A binder for this thioredoxin domain protein must cover a surface on which hydrophobic side chains lie among amides and charged groups. Burying the hydrocarbon is generally favorable, but each polar group removed from water needs a new partner. The binder here is an antibody Fv. All structures and outcomes below are computational predictions, and none has been tested by experiment.

Target sequence: MTVRLLDFHADWCGPCKTQDPILEEIQEDLGDAFELQKVNVDEEQDVANQYQVRSLPTLIIENDEGVVDRFVGVTQREDIEAALSEAGA

Starting Fv: VH: QVQLVQSGAEVKKPGASVKVSCKASGYTFTNLFINWMRQAPGQGLEWMGWILAYNGGTTYADKFQGRVTFTLDTSISTAYMELSRLRSDDTAVYYCARDLIPYMPVLAYWGQGTLVTVSS VL: DVVMTQSPLSLPVTLGQPASISCRSSQSPTDGGGDTNLHWYLQKPGQSPQLLIYLVSKRASGVPDRFSGSGSGTDFTLKISRVEAEDVGVYYCMQHYNDRDTFGQGTKLEIK

Modelled complex:
């Protein structure tokens, strides 16, 4: 089961800077269990549109079966890890 | 200049459906969400949901789930709102609106409104 | 669901005097951290709503500086430093939270 975490962000997004260290800690601890894909919405608008992202940051957790969870706004480690575990990480 | 122009007023009987159009101009239609609101006479604003012109993806407010459908005709830069099984308390002015800029959910540009009257 | 509560619902004001409108949310727009998606709209008689203030305190283009917004947590305020005749209408706060938009019930500002 391939587990991905998509992090939708932009350089002008202040809250995205708050989200970054949280994701870095999770990746340090669980990095082999999932793939982190950072999506800059100014550079990859088609991807952001595909996931219907309206505000930032937005986190999408998905596996081979589809989207497992969606978080809007800065999301704490505990919620992210729970969703990664649900996805099979 | 961003402009949203809506279809004209409609009078419907209970049980019918209504389809309101919202024609967009002055920007790239596929990059931004179109939101729908309504306002009953003498009442406040009520958000109904949105559609993304890129792929037709939608979100509906829980109150309208199952009765409202948002659609698009991208060839004429037009969004549609269809409300079914109308009842008298659906009498309202219906508005479309667009976000200020991408990824900023601020309803900055509004259509002129469409009065829908539901009466027996 | 988020509930937005405005106070007062009716606001008679003398020309040239200040006005203040309160908006309280059942759910902080900044819970979980991030931008505070709390916005203010004015609907003048017979018109569509127009954006006044976004992100708590930022004035929309063309909005006079007598309008200001403030607040944090669940409590937000719109102030008009000196009310003019053109300010008559219904003021709405609106919150974006978890992909949904919620309006307050409106505050009708009138000149007395």
């Amino acid at each position: 089961m391939t587990v991905r975490l998509l992090d939708f962000h932009a350089d002008w997004c202040g809250p995205c800077k708050t989200q970054d260290p949280i994701l870095e800690e999770i990746q340090e601890d669980l990095g082999d269990a999932f793939e982190l894909q950072k999506v800059n919405v100014d550079e990859e608008q088609d991807v952001a549109n595909q996931y219907q992202v309206r505000s930032l940051p937005t986190l999408i957790i998905e596996n081979d079966e589809g989207v497992v969870d969606r978080f809007v706004g800065v999301t704490q480690r505990e919620d992210i890890e729970a969703a990664l575990s649900e996805a099979g990480a | 200049q961003v402009q949203l122009v809506q279809s004209g007023a409609e009078v419907k009987k209970p049980g019918a459906s209504v389809k309101v159009s919202c024609k967009a101009s002055g920007y790239t239609f596929t990059n931004l969400f179109i939101n729908w609101m309504r306002q009953a006479p003498g009442q406040g604003l009520e958000w109904m949901g949105w559609i993304l012109a890129y792929n037709g993806g939608t979100t509906y407010a829980d109150k309208f789930q199952g009765r409202v459908t948002f659609t698009l005709d991208t060839s004429i830069s037009t969004a549609y709102m269809e409300l079914s099984r109308l009842r008298s308390d659906d009498t309202a002015v219906y508005y479309c609106a667009r976000d200020l800029i991408p990824y900023m959910p601020v309803l900055a540009y509004w259509g002129q409104g469409t009065l829908v009257t539901v009466s027996s | 669901d988020v509930v937005m509560t405005q106070s007062p619902l009716s606001l008679p004001v003398t020309l040239g005097q200040p006005a203040s409108i309160s908006c309280r949310s059942s759910q902080s727009p900044t819970d979980g951290g991030g931008d505070t998606n709390l916005h203010w709209y004015l609907q003048k008689p017979g018109q569509s709503p127009q954006l006044l203030i976004y992100l708590v305190s930022k004035r929309a283009s063309g909005v006079p500086d007598r309008f200001s917004g403030s607040g944090s947590g669940t409590d937000f305020t719109l102030k008009i430093s000196r009310v003019e005749a053109e300010d008559v209408g219904v003021y709405y706060c609106m919150q974006h939270y978890n992909d949904r938009d919620t309006f307050g019930q409106g505050t009708k500002l009138e000149i007395k």

Residues are numbered sequentially along each chain. In the starting complex, target Arg54 forms salt bridges with heavy Asp99 and light Asp101 and a hydrogen bond with heavy Asn35. Heavy CDR3 reaches target Trp12, heavy CDR2 lies against target Asn49 and Gln52, and the light chain meets target Pro15, Arg70 and Val74. Each mutant is compared with the parent sequence, meaning the best design up to that point.

## Heavy Y103L

The heavy Y103L mutant scores far below the parent sequence. Heavy Tyr103, in CDR3, rests in a hydrophobic patch made of target Trp12, Val41, Ala48, Val53 and Leu56. With leucine, the complex cannot be modelled reliably. Leucine is hydrophobic too, but it probably lacks the reach and flat face needed to cover this patch.

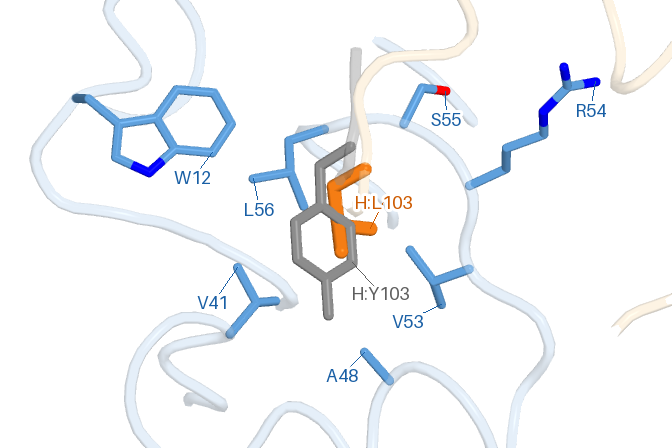
Heavy Y103L, with the old side chain in gray, the new one in orange, and target residues including Trp12, Val41 and Leu56 in blue. Each close-up shows one of several predicted models, with close polar atoms joined by dashes; the text follows the consensus of the predictions, so the two can differ.

## Heavy Y103F

Heavy Y103F gives a better predicted binder. Phenylalanine keeps the contacts of tyrosine and adds target Gln45, while heavy Tyr54 picks up target Gln50. Taken with the leucine result, this suggests that the patch suits an aromatic ring but offers little to repay burial of a hydroxyl. This mutant becomes the parent sequence.

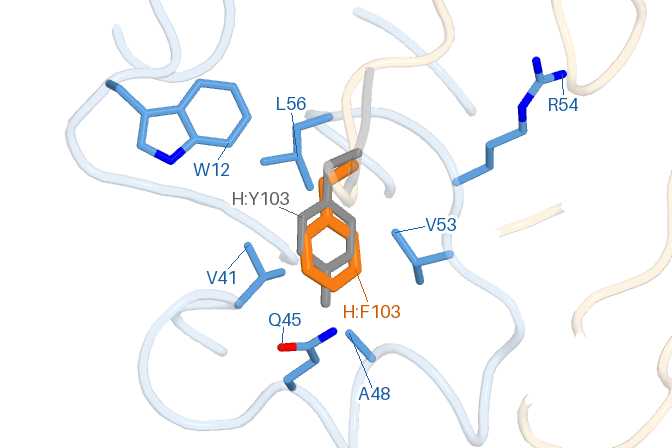
Heavy Y103F among target residues including Trp12, Val41, Gln45 and Val53.

## Heavy P105E

The calculation strongly disfavors heavy P105E. Heavy Pro105 in CDR3 lies against target Arg54 and Ser55, whereas the glutamate mutant has no dependable docked structure. An acid near an arginine may look attractive, but this arginine already has acidic partners. Proline also restricts the backbone, so its loss may loosen the loop that carries heavy Phe103.

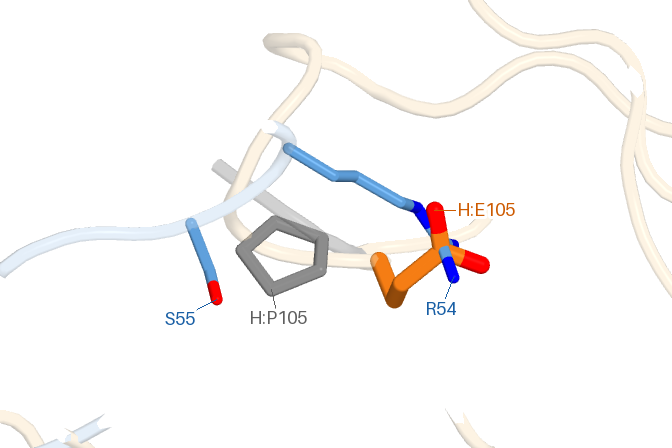
Heavy P105E, superimposed on the parent pose, beside target Arg54 and Ser55.

## Light N37S

Light N37S scores about level with the parent sequence. Neither asparagine nor serine at this CDR1 position makes a persistent contact with the target, which is consistent with the tolerance of a smaller polar side chain. The mutation is not carried forward.

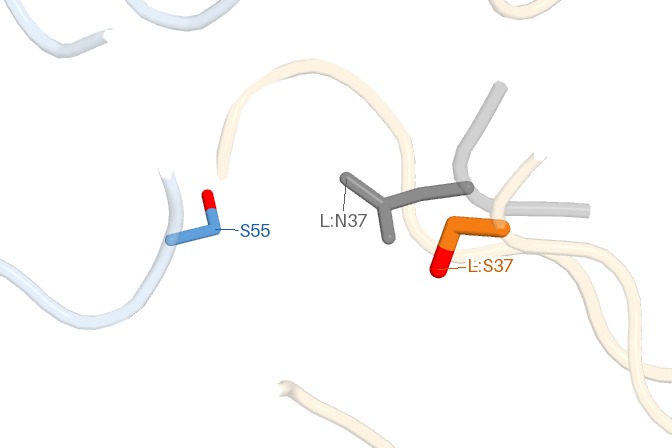
Light N37S, shown with target Ser55.

## Heavy N35E

Heavy N35E is predicted to destabilize the complex greatly. The hydrogen bond from this CDR1 position to target Arg54 becomes a salt bridge. Heavy Ile101 also gains contact with target Trp12, and light Asp99 with target Arg54. However, heavy Phe33 loses target Gln52 and Val53, and heavy Leu52 loses target Gln52. Another carboxylate probably crowds the aspartates already around the arginine and disturbs the neighboring packing.

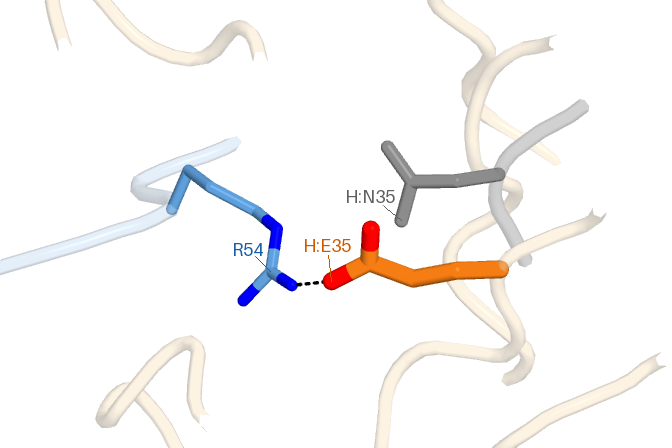
Heavy N35E beside target Arg54.

## Heavy F33Y

With heavy F33Y, the modelled interface deteriorates sharply. Heavy Phe33 in CDR1 covers target Gln52, Val53 and Arg54. Tyrosine still lies against the valine and arginine, and it forms hydrogen bonds to the backbone of target Gln52 and Val53. These contacts do not explain the decline, although the hydroxyl may cost more to bury and accommodate than its bonds return.

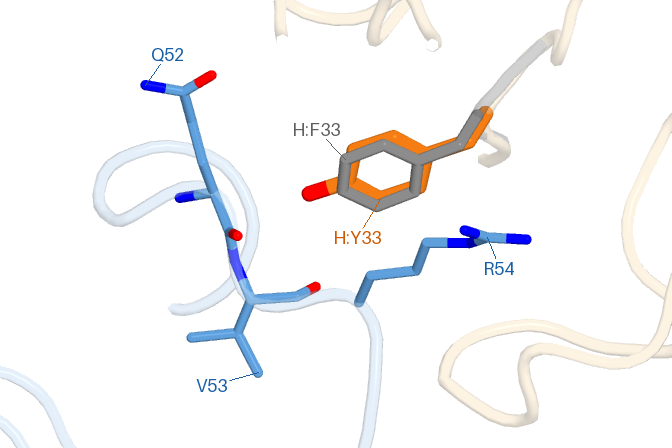
Heavy F33Y with target Gln52, Val53 and Arg54.

## Heavy G57I

The heavy G57I mutant is a poorer predicted binder. Glycine at this CDR2 position only grazes target Gln52. Isoleucine makes fuller contact with it, but heavy Tyr54 loses target Gln50. A β-branched residue permits fewer backbone conformations than glycine, so the new contact may come at the expense of loop shape.

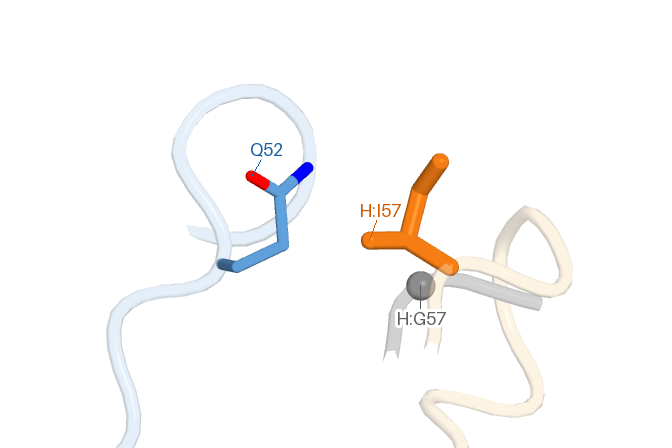
Heavy G57I next to target Gln52.

## Light T30Q

Light T30Q leaves the prediction essentially unchanged. Threonine at this CDR1 position has no lasting contact with the target, and the longer glutamine finds none either, perhaps because its amide remains in water. The parent sequence keeps threonine.

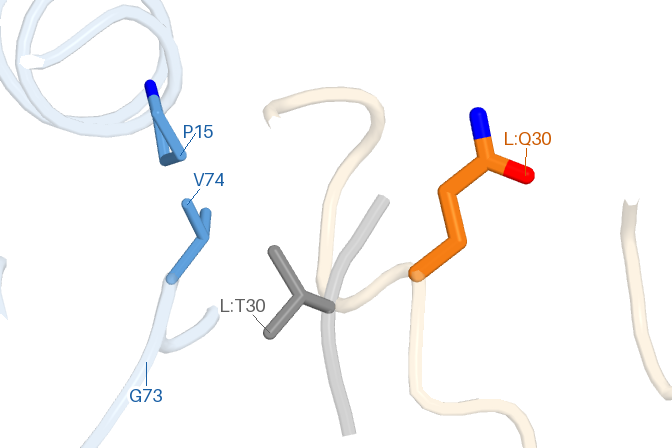
Light T30Q with target Pro15, Gly73 and Val74.

## Heavy L52N

With heavy L52N, the modelled interface improves. Leucine in CDR2 presses against target Asn49 and Gln52, whereas asparagine forms hydrogen bonds with both. Nearby heavy Asn55 also gains hydrogen bonds, to the backbone of target Asn49 and to target Gln52. Heavy Phe33 gives up its contact with target Gln52, and heavy Tyr54 its contact with target Gln50. Pairing the target's amides with polar partners appears to outweigh the lost packing, and the mutation joins heavy Y103F in the parent sequence.

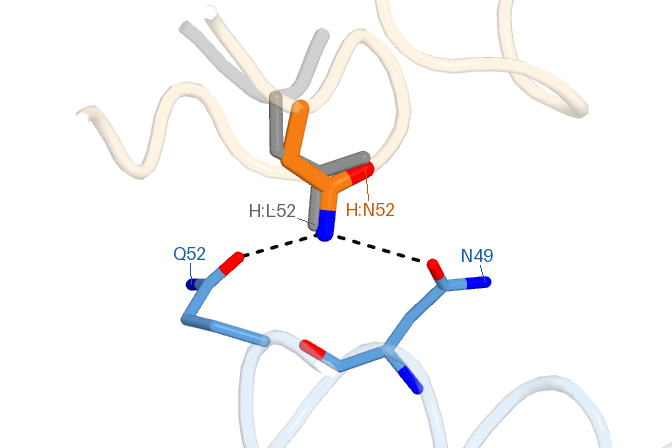
Heavy L52N with target Asn49 and Gln52.

## Light T30L

Light T30L is favored by the calculation. In the current parent sequence, light Thr30 just brushes target Val74, while leucine settles against both target Val74 and Gln76. Since glutamine made no difference here in an earlier background, the gain probably reflects hydrophobic shape more than length alone. The mutation is added to the parent sequence.

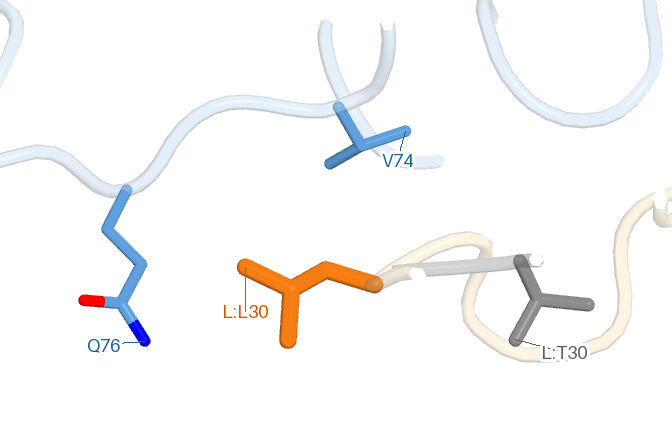
Light T30L near target Val74 and Gln76, with the previous binder superimposed on the new pose.

## Heavy M104G

Heavy M104G yields a much poorer predicted binder. Heavy Met104 in CDR3 leans on target Trp12, and with glycine no trustworthy arrangement of the complex emerges. Removing the side chain takes away hydrophobic surface and frees the backbone next to heavy Phe103. Either effect could contribute, and this mutant cannot separate them.

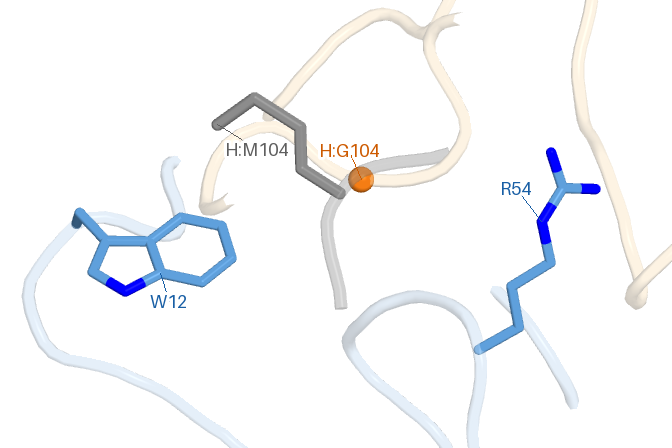
Heavy M104G, overlaid on the parent pose, with target Trp12 and Arg54.

## Heavy L107Y

The heavy L107Y mutant scores below the parent sequence. Both side chains at this CDR3 position make only marginal contact with target Arg54, and the differences appear elsewhere. Heavy Phe103 loses target Trp12 and gains target Asn49 and Arg54, while heavy Pro102 reaches target Gln45. Heavy Phe33 also loses target Val53, and heavy Asn52 its hydrogen bond to target Gln52. The bulkier residue seems to shift the loop into a less suitable fit.

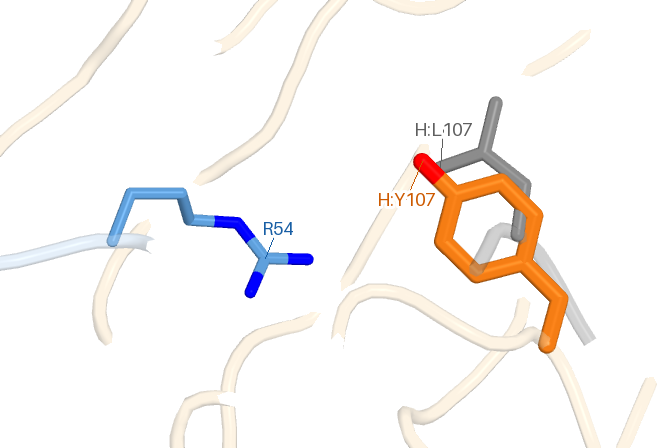
Heavy L107Y, shown with target Arg54.

## Heavy N35K

Heavy N35K is heavily disfavored by the calculation. Asparagine forms a hydrogen bond with target Arg54, but the lysine mutant cannot be placed on the target with any certainty. A long, positive side chain would be expected to repel the arginine. Because glutamate also fares badly, the position appears to need small size or neutrality, and possibly both.

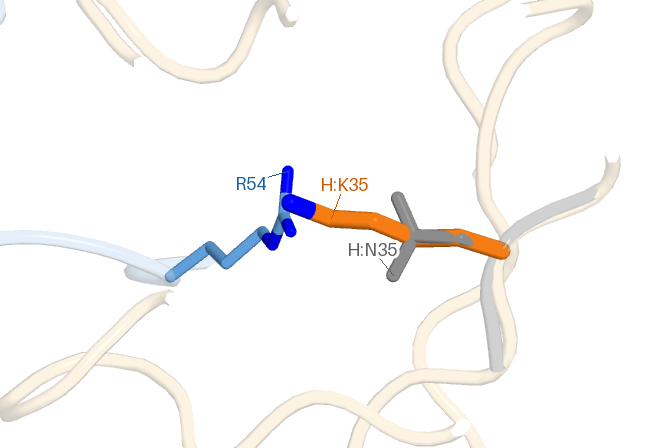
Heavy N35K, placed on the parent pose, beside target Arg54.

## Heavy Y54I

Heavy Y54I is predicted to destabilize the complex. The CDR2 tyrosine spans Asp46 and Asn49 on a target helix. Isoleucine touches only the latter, and heavy Asn52 loses its hydrogen bond to target Asn49. The broad ring may therefore both cover the helix and help align a neighboring polar contact.

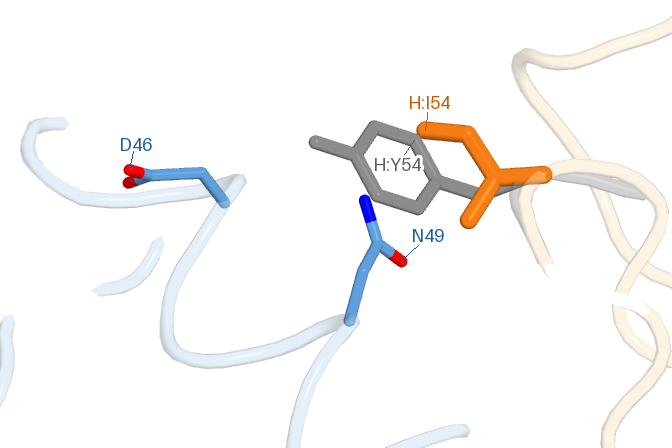
Heavy Y54I with target Asp46 and Asn49.

## Heavy N55H

The modelled interface deteriorates markedly with heavy N55H. Histidine preserves the hydrogen bond from this CDR2 position to the backbone of target Asn49, but the bond to target Gln52 gives way to simple packing. Light Asp31 also loses its backbone hydrogen bond with target Thr18. The larger ring probably cannot reproduce the geometry of the amide and may shift the Fv on the target.

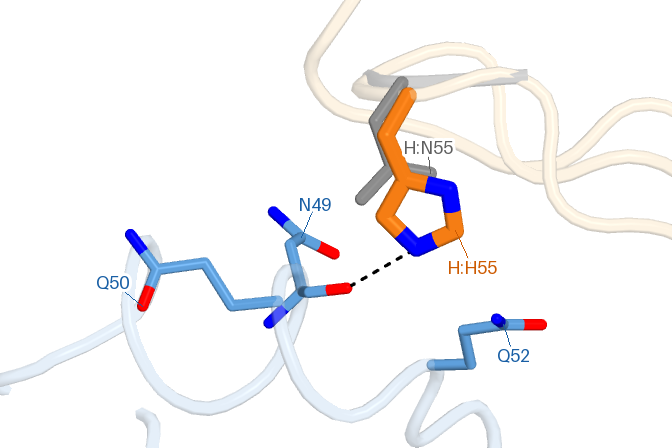
Heavy N55H with target Asn49, Gln50 and Gln52.

## Light D31Y

Light D31Y makes a poorer predicted binder. Light Asp31 in CDR1 rests against target Pro15 and has a backbone hydrogen bond with target Thr18. Tyrosine gives up both and instead contacts target Gln76, which light Leu30 no longer reaches. The ring appears to take over a neighbor's contact while leaving its own site vacant.

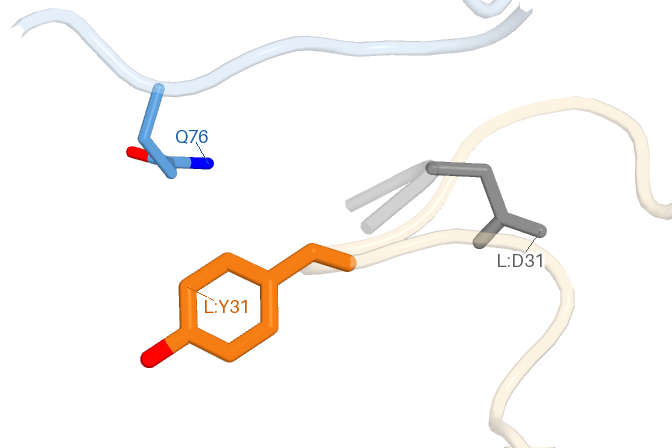
Light D31Y near target Gln76, with the parent binder superimposed on the new pose.

## The resulting design

The best design combines heavy L52N/Y103F with light T30L. It scores far above the starting Fv, and its interface is predicted with confidence.

Final Fv: VH: QVQLVQSGAEVKKPGASVKVSCKASGYTFTNLFINWMRQAPGQGLEWMGWINAYNGGTTYADKFQGRVTFTLDTSISTAYMELSRLRSDDTAVYYCARDLIPFMPVLAYWGQGTLVTVSS VL: DVVMTQSPLSLPVTLGQPASISCRSSQSPLDGGGDTNLHWYLQKPGQSPQLLIYLVSKRASGVPDRFSGSGSGTDFTLKISRVEAEDVGVYYCMQHYNDRDTFGQGTKLEIK

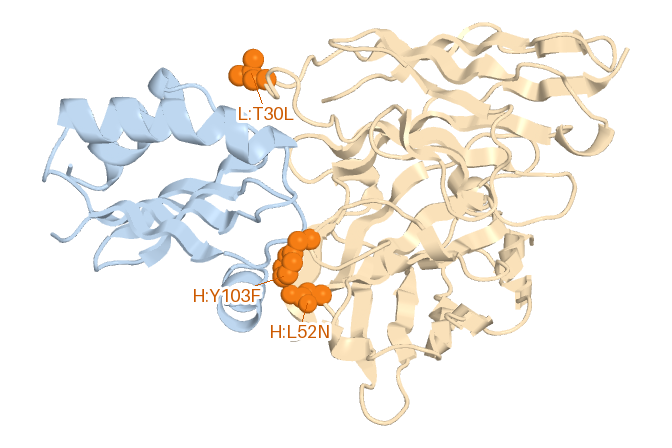
The whole final complex, with the target in pale blue, the binder in pale orange, and the side chains that differ from the start as orange spheres.

The predictions favor an aromatic ring without a hydroxyl at heavy 103, set into the hydrophobic patch around target Trp12 and supported by heavy Met104 and Pro105. Around target Arg54, they favor retaining the arrangement of heavy Asp99 and light Asp101 as charged partners, a small neutral amide at heavy 35, and the rings of heavy Phe33 and Trp50. Target Asn49 and Gln52 are best matched by asparagines at heavy 52 and 55, with heavy Tyr54 across the helix. On the light chain, the preferred design places hydrophobic Leu30 against target Val74, Asp31 by target Pro15 and Thr18, and Asp99 opposite target Arg70.

The calculation disfavors a charged side chain of either sign at heavy 35, a hydroxyl at heavy 33, and loss of the ring, methionine or proline at heavy 103 to 105. It also disfavors the bulkier residues tried at heavy 55, 57 and 107 and at light 31. On this surface, a new salt bridge, hydrogen bond or packing contact has to be weighed against the polar groups it buries and the neighboring contacts it displaces.